The binder covered a mostly helical surface of a four helix bundle protein from Gammaproteobacteria, where leucines, valines, alanines and a few aromatic rings lie among charged side chains. All structures here were computed, and every statement about binding is a prediction from the modeled interface, with nothing measured.

Target sequence: MDLVMEVYRATTGFPDTEKFGLTSQMRRAAVSVPANIAEGAGRGTDREFARFLQIARGSLFELETQNLIAKKLGLLPVSHATQDYINEVFALLSNLLKRMKLANP

Starting minibinder: SKAEEEARDMRKLVKAGKNVKKSLRDASEAYGDPNMGSPKAIKRWKKAKKQLFKDAKEYRRLAAKVVRQGFRAMGA

Predicted structure:
Amino acid sequence: MDLVMEVYRATTGFPDTEKFGLTSQMRRAAVSVPANIAEGAGRGTDREFARFLQIARGSLFELETQNLIAKKLGLLPVSHATQDYINEVFALLSNLLKRMKLANP
Amino acid sequence: SKAEEEARDMRKLVKAGKNVKKSLRDASEAYGDPNMGSPKAIKRWKKAKKQLFKDAKEYRRLAAKVVRQGFRAMGA
């Protein structure tokens, strides 16, 4: 299941008072992940690729924080799906970055 | 209809997300090849990175479209 789609579905039930707040912030952070992956993959060097992968990982940290806030406020249903997708993408990005750092110290 | 178009776009986005997840994993595995530095491994890495670029670009395009459509539906 896709991270951006799951965040969109999870935030659809948020009250209108969060339309320009947490809903917008979570969706923006989620979209930034694939955006930065694409930008980095299109760059000419592995160094630039790694830089954008780090930015994408930062967007995941932001999304994770917002997901926790939403859960504490009772805005999210009891569901592990969003956090599971965050964990999967984080692991993939972190593994690639670790290998790139080892190859290019 | 709009509802049918949105459902189709969401299904395309789900598929594109699966593609990015797969290509990101493939790129990680190619870079982690124990023979990294050989001509074969370098070629495999470059191919994996090119595929990831293509998949991530398509996912970005679809995600932006879906988010924009959703914002208009909720805010307009």
């Amino acid at each position: 299941m896709d991270l951006v789609m799951e965040v969109y579905r999870a935030t659809t039930g948020f009250p209108d008072t969060e339309k320009f707040g947490l809903t917008s912030q979570m969706r923006r952070a989620a979209v930034s992940v694939p955006a930065n992956i694409a930008e980095g993959a299109g760059r000419g060097t592995d160094r630039e690729f790694a830089r954008f992968l780090q930015i994408a990982r930062g967007s995941l940290f932001e999304l994770e924080t917002q997901n926790l806030i939403a859960k504490k406020l009772g805005l999210l249903p009891v569901s592990h799906a969003t956090q599971d997708y965050i964990n999967e993408v984080f692991a993939l990005l972190s593994n690639l970055l670790k290998r790139m750092k080892l190859a290019n110290p | 209809s709009k509802a049918e178009e949105e459902a189709r776009d969401m299904r395309k986005l789900v598929k594109a997300g699966k593609n990015v997840k797969k290509s990101l994993r493939d790129a990680s595995e190619a870079y982690g090849d124990p023979n990294m530095g050989s001509p074969k491994a370098i070629k495999r890495w470059k191919k994996a990175k090119k595929q990831l670029f293509k998949d991530a670009k398509e996912y970005r395009r679809l995600a932006a479209k879906v988010v924009r459509q959703g914002f208009r539906a909720m805010g307009a």

The binder's first helix ran from target Met5 past Glu88, Leu92 and Leu96 to Ala103. Its second returned over target Asp46, Phe49, Ile37 and Val31. Each variant was compared with the template, meaning the best design at that point, and all mutations were in the binder.

Ser28Gln + Trp45Met + Ala63Phe + Gly70Thr had lower predicted affinity than the start. Ser28 had hydrogen-bonded to target Asn95, Trp45 had rested on target Asp46, Phe49 and Leu96, and Ala63 on target Val4. The larger replacements may have crowded the interface, but the complex could not be modeled reliably.

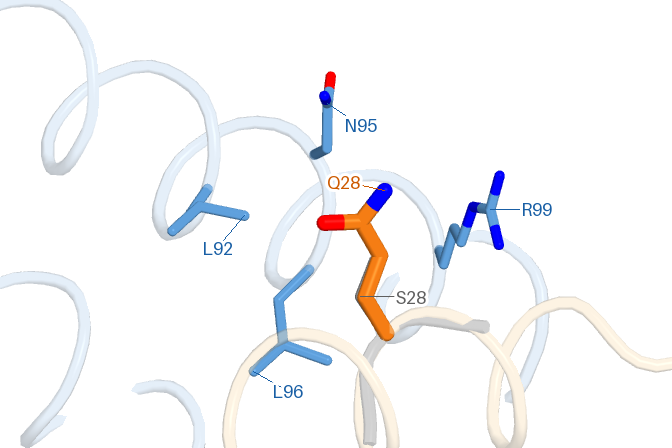
Ser28Gln, with the old side chain gray, the new one orange, and target Leu92, Asn95, Leu96 and Arg99 blue. Dashes in these pictures mark polar contacts in a single prediction; the text counts only contacts that most of the models share.

Gly17Pro + Leu52Tyr underperformed badly in silico. Leu52, in the second helix, had sat against target Ile37 and Phe49, a nonpolar patch that may not accommodate tyrosine. Proline could also have distorted the first helix. Without a dependable structure, both explanations remained guesses.

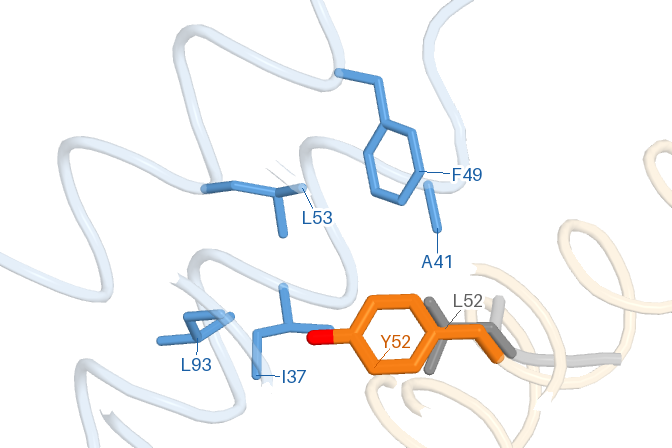
Leu52Tyr overlaid on the template's pose, near target Ile37, Ala41 and Phe49.

Met10Gln was far superior by the score and became the template. This first-helix position lay against target Met5 both before and after. Elsewhere, binder Leu13 gained contacts with target Val4 and Met5, and binder Ala63 with target Val31. Glutamine has similar reach to methionine but a polar tip, which perhaps let the neighboring nonpolar residues settle closer.

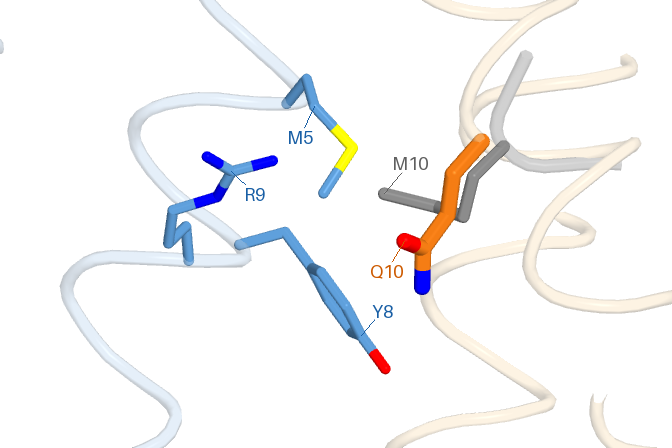
Met10Gln beside target Met5, Tyr8 and Arg9.

With Ala27Ser + Phe53Arg + Arg60Thr + Ala64Gly, predicted affinity was lower. Phe53 had covered target Ala38, Ala41 and Gly42, whereas arginine reached only the latter two. Thr60 hydrogen-bonded to the target backbone at Pro34 and Ala35, but the recently gained contacts of binder Leu13 with target Val4 and binder Ala63 with target Val31 disappeared. Glycine may also have loosened the second helix.

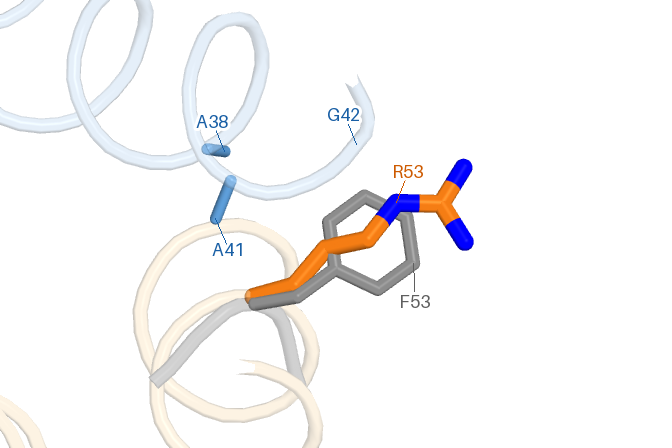
Phe53Arg facing target Ala38, Ala41 and Gly42.

Gly17Asn + Arg25Glu + Gly32Tyr + Lys57Glu was far inferior by the score. Asn17 hydrogen-bonded to the backbone of target Met1, the glutamates leaned on target Leu92 and Ala38, and Tyr32 found no lasting partner. Other binder residues lost contacts with target Val4, Val31 and Lys19, which may have outweighed these additions.

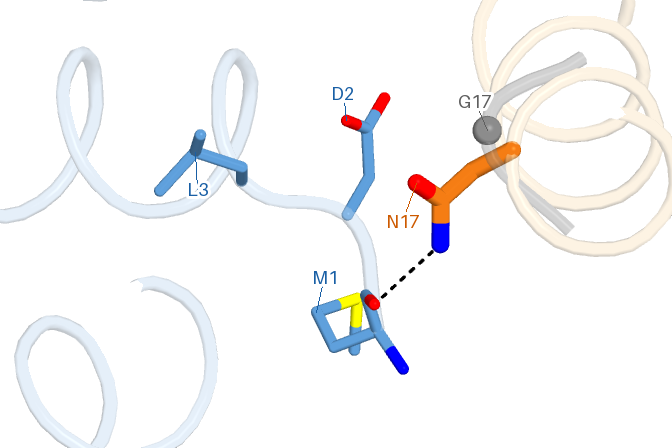
Gly17Asn near target Met1, Asp2 and Leu3.

Gly17Asn + Tyr31Ile + Ala56Phe + Arg60Phe gave much lower predicted affinity. Ile31 kept tyrosine's contacts with target Arg99, Met100 and Ala103, and Phe56 extended beyond target Ile37 and Ala38 to Met1 and Pro34. However, binder Gln10, Leu13 and Val14 lost contacts at target Val4 and Met5, as though the added bulk had levered the first helix away.

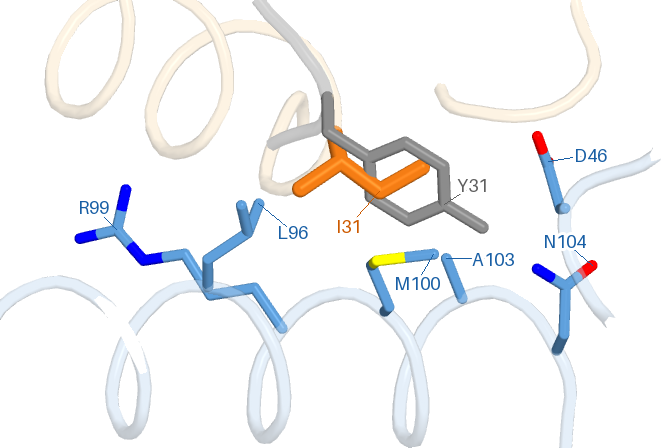
Tyr31Ile with target Arg99, Met100 and Ala103.

Val14Tyr + Tyr31Leu + Lys49Val + Gly70Leu underperformed by a wide margin in silico. Val14 had touched target Met5, and Lys49 had formed a salt bridge with target Asp46 that valine cannot make. No trustworthy pose emerged, so the lost charge pair was only one suspect.

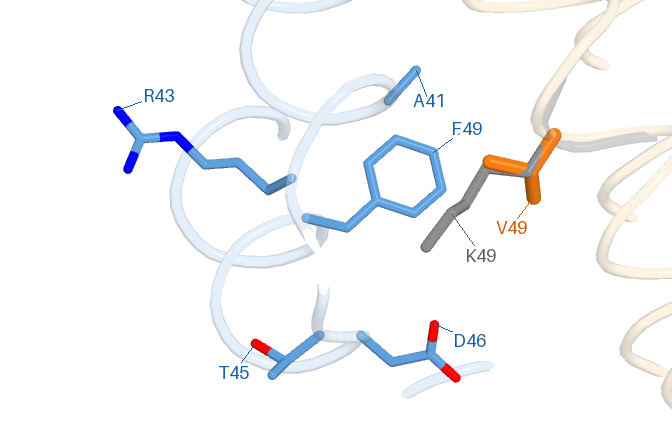
Lys49Val placed on the template's pose, beside target Ala41, Asp46 and Phe49.

Ser28Ile + Arg60Ala was inferior by the score. Isoleucine spread across target Leu92, Asn95, Leu96 and Arg99, more than serine had covered, and Ala60 still met target Pro34 and Ala35. The cost may have arisen nearby, where binder Lys21 left target Leu92, binder Leu24 left target Leu93, and binder Tyr59 lost its hydrogen bond to target Asp2.

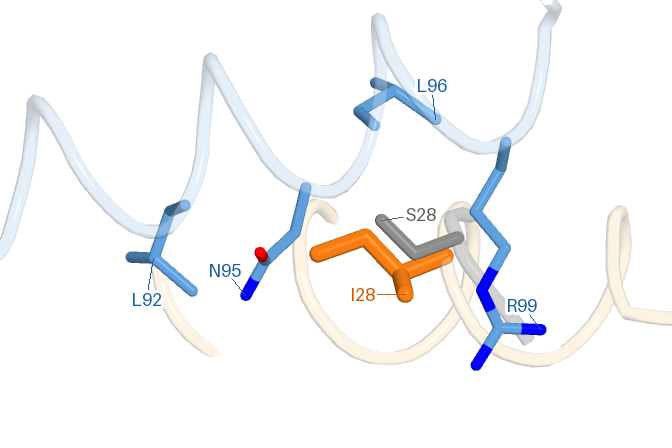
Ser28Ile among target Leu92, Asn95, Leu96 and Arg99.

For Val20Met + Ser28Ile, predicted affinity was also lower. Met20 reached target Pro34 and Ile37, where valine had made no consistent contact, and Ile28 again lay broadly on the target. Yet binder Lys21 and Leu24 lost the same leucine contacts, suggesting that isoleucine disturbed its neighbors in this background.

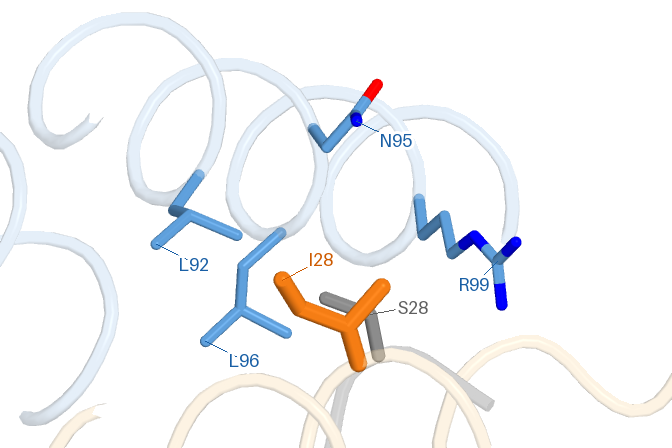
Ser28Ile opposite target Leu92, Asn95, Leu96 and Arg99.

Lys21Arg + Ser28Ile + Trp45Met + Gly75Met outperformed the template in silico, and all four were carried forward. Arg21 kept the salt bridge to target Glu88 and the contact with Leu92 while reaching target Met1 and Asp2. Ile28 made its broad contacts, and Met75 found target Phe20. Met45 gave up tryptophan's hold on target Asp46 and Phe49, and binder Tyr31 took over both, hydrogen-bonding to the aspartate. Ser28Ile and Trp45Met had each appeared in losing variants, so the combination may have mattered, though no single mutation could be credited.

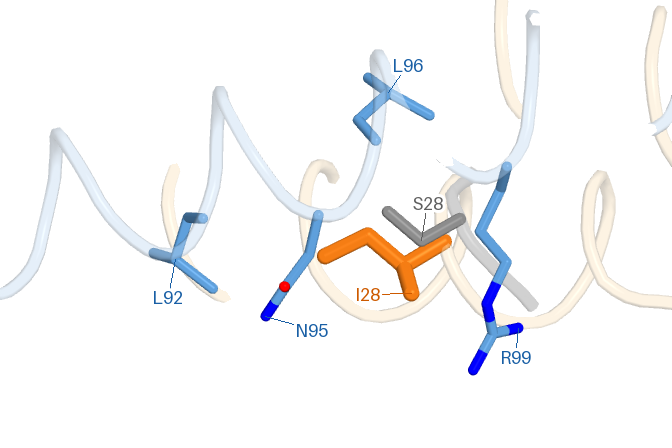
Ser28Ile alongside target Leu92, Asn95, Leu96 and Arg99.

Ile28Val + Ala56Thr came out inferior by the score. Both positions kept their target partners, including Leu96 for Val28 and Ile37 and Ala38 for Thr56, so local contacts did not explain it. A subtle repositioning was possible, since binder Val14 slipped off target Met5 and binder Arg21 moved from target Leu92 toward Tyr85 and Val89.

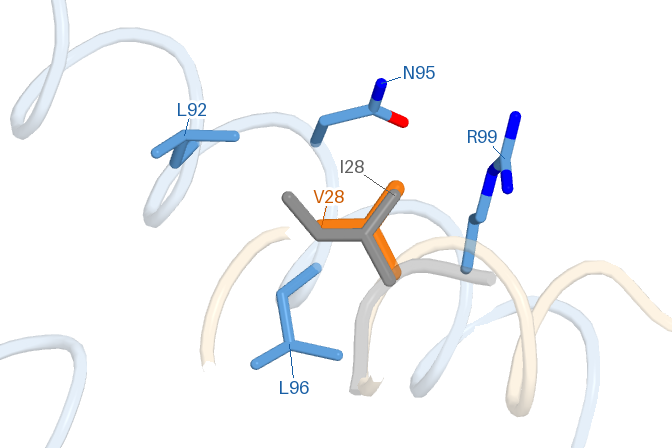
Ile28Val against target Leu92, Asn95, Leu96 and Arg99.

Phe53Ala + Phe71Ile lowered predicted affinity. Of target Ala38, Ala41 and Gly42, Ala53 retained only Ala41, while Ile71 lost the old ring's contact with target Phe20. Alanines and glycine leave a shallow surface on a helix, which probably needs a broad side chain to cover it.

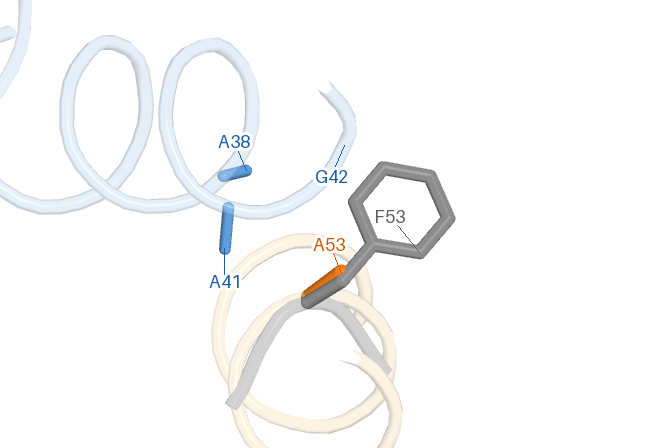
Phe53Ala over target Ala38, Ala41 and Gly42.

Gln10Phe + Tyr31Leu fell far below the template in silico. It put a large ring where glutamine had met target Met5 and removed the tyrosine hydroxyl available to target Asp46. The modeled arrangement was too uncertain to show which mattered.

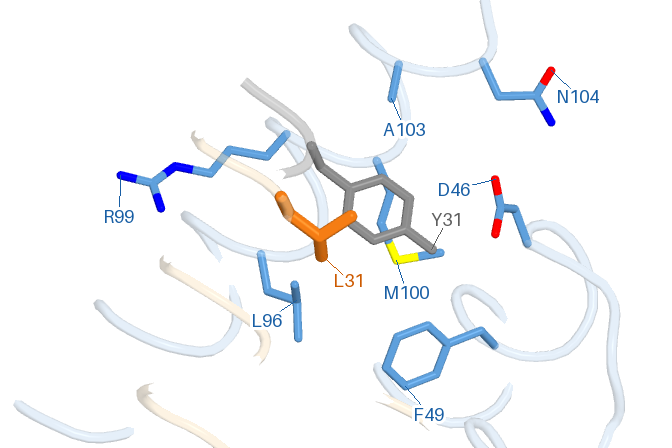
Tyr31Leu near target Asp46, Phe49, Leu96 and Met100.

Tyr31His left predicted affinity about the same, and the template kept tyrosine. Histidine stayed against target Leu96, Arg99 and Met100 but lost target Phe49 and the hydrogen bond to Asp46. Because this mutation came alone, it suggested that the bond contributed little and a smaller ring could suffice.

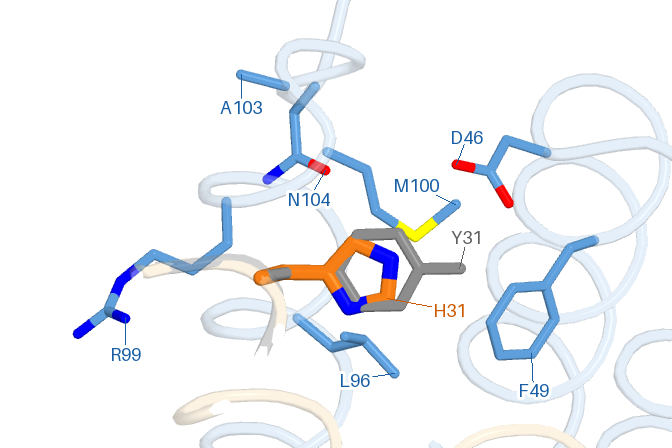
Tyr31His with target Asp46, Phe49, Leu96, Arg99 and Met100.

Val20Met + Met36Pro had higher predicted affinity and became the template. Met20 again bridged from the first helix to target Pro34 and Ile37, this time without the losses at target Leu92 and Leu93. Pro36, in the binder's connecting loop, kept target Ala103 but released Leu102, and binder Tyr59 gained a hydrogen bond to the backbone of target Leu3. Better nonpolar filling, a stiffer loop or both may have helped.

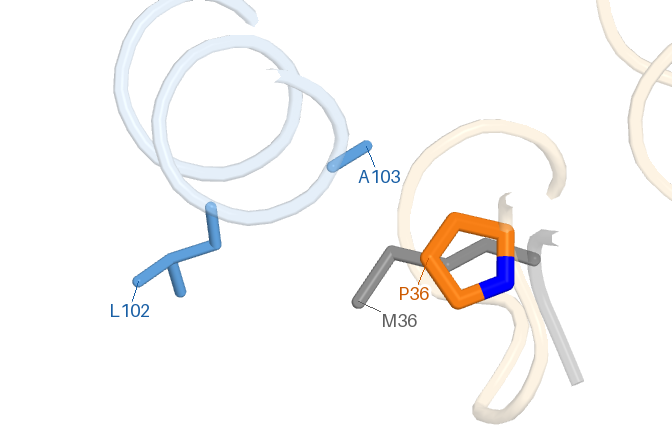
Met36Pro beside target Leu102 and Ala103.

Tyr31Asn + Phe71Asp underperformed in silico. Asn31 held only target Arg99, giving up even Leu96 and Met100, which histidine had preserved. Phe71 had no stable partner in this template, and Asp71 merely grazed target Arg27, while binder Met75 lost target Phe20. Reduced nonpolar contact at either end could explain the drop.

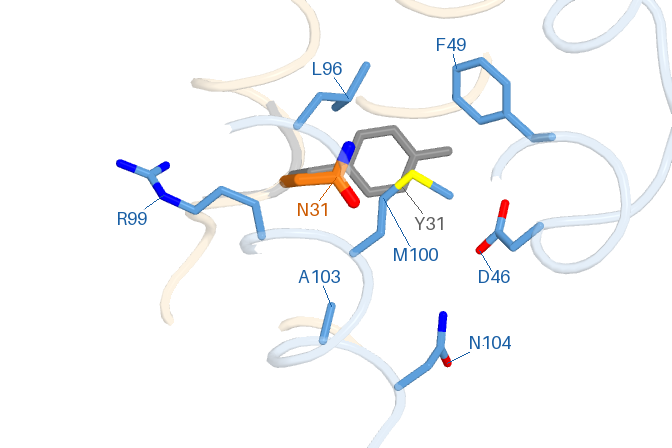
Tyr31Asn facing target Asp46, Leu96, Arg99 and Met100.

The best design overall carried Met10Gln + Val20Met + Lys21Arg + Ser28Ile + Met36Pro + Trp45Met + Gly75Met. Its predicted affinity was far higher than the start's, and its interface was modeled with confidence.

Final sequence: SKAEEEARDQRKLVKAGKNMRKSLRDAIEAYGDPNPGSPKAIKRMKKAKKQLFKDAKEYRRLAAKVVRQGFRAMMA

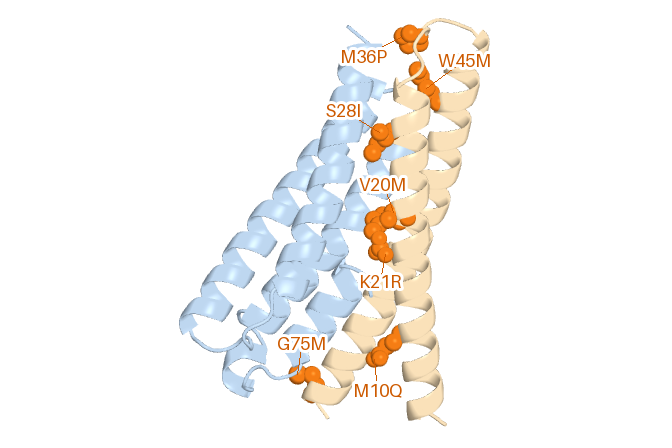
The whole final complex, with the target pale blue, the binder pale orange and side chains that differ from the start as orange spheres.

On the binder's first helix, the predictions most clearly favored glutamine over methionine at position 10, beside target Met5. They also favored nonpolar side chains along the helix: Leu13 and Val14 on target Met5, Met20 on target Pro34 and Ile37, and Leu24 and Ile28 on the target's Leu92, Leu93 and Leu96 patch. Met20 and Ile28 came out ahead only in certain combinations. Position 31 did about equally well with tyrosine or histidine against target Leu96, Arg99 and Met100.

On the second helix, the predictions favored Leu52 against target Ile37 and Phe49, a broad Phe53 over target Ala38, Ala41 and Gly42, a small Ala56, and Tyr59 hydrogen-bonding near the target's N-terminus. Positive side chains at binder positions 21 and 49 paired with target Glu88 and Asp46. With the caveat that these mutations were tested in groups, the predictions argued against proline within a helix, extra bulk at positions 52, 56 and 63, removing the ring at 31 or 53, and adding hydrogen bonds at the expense of existing nonpolar contacts.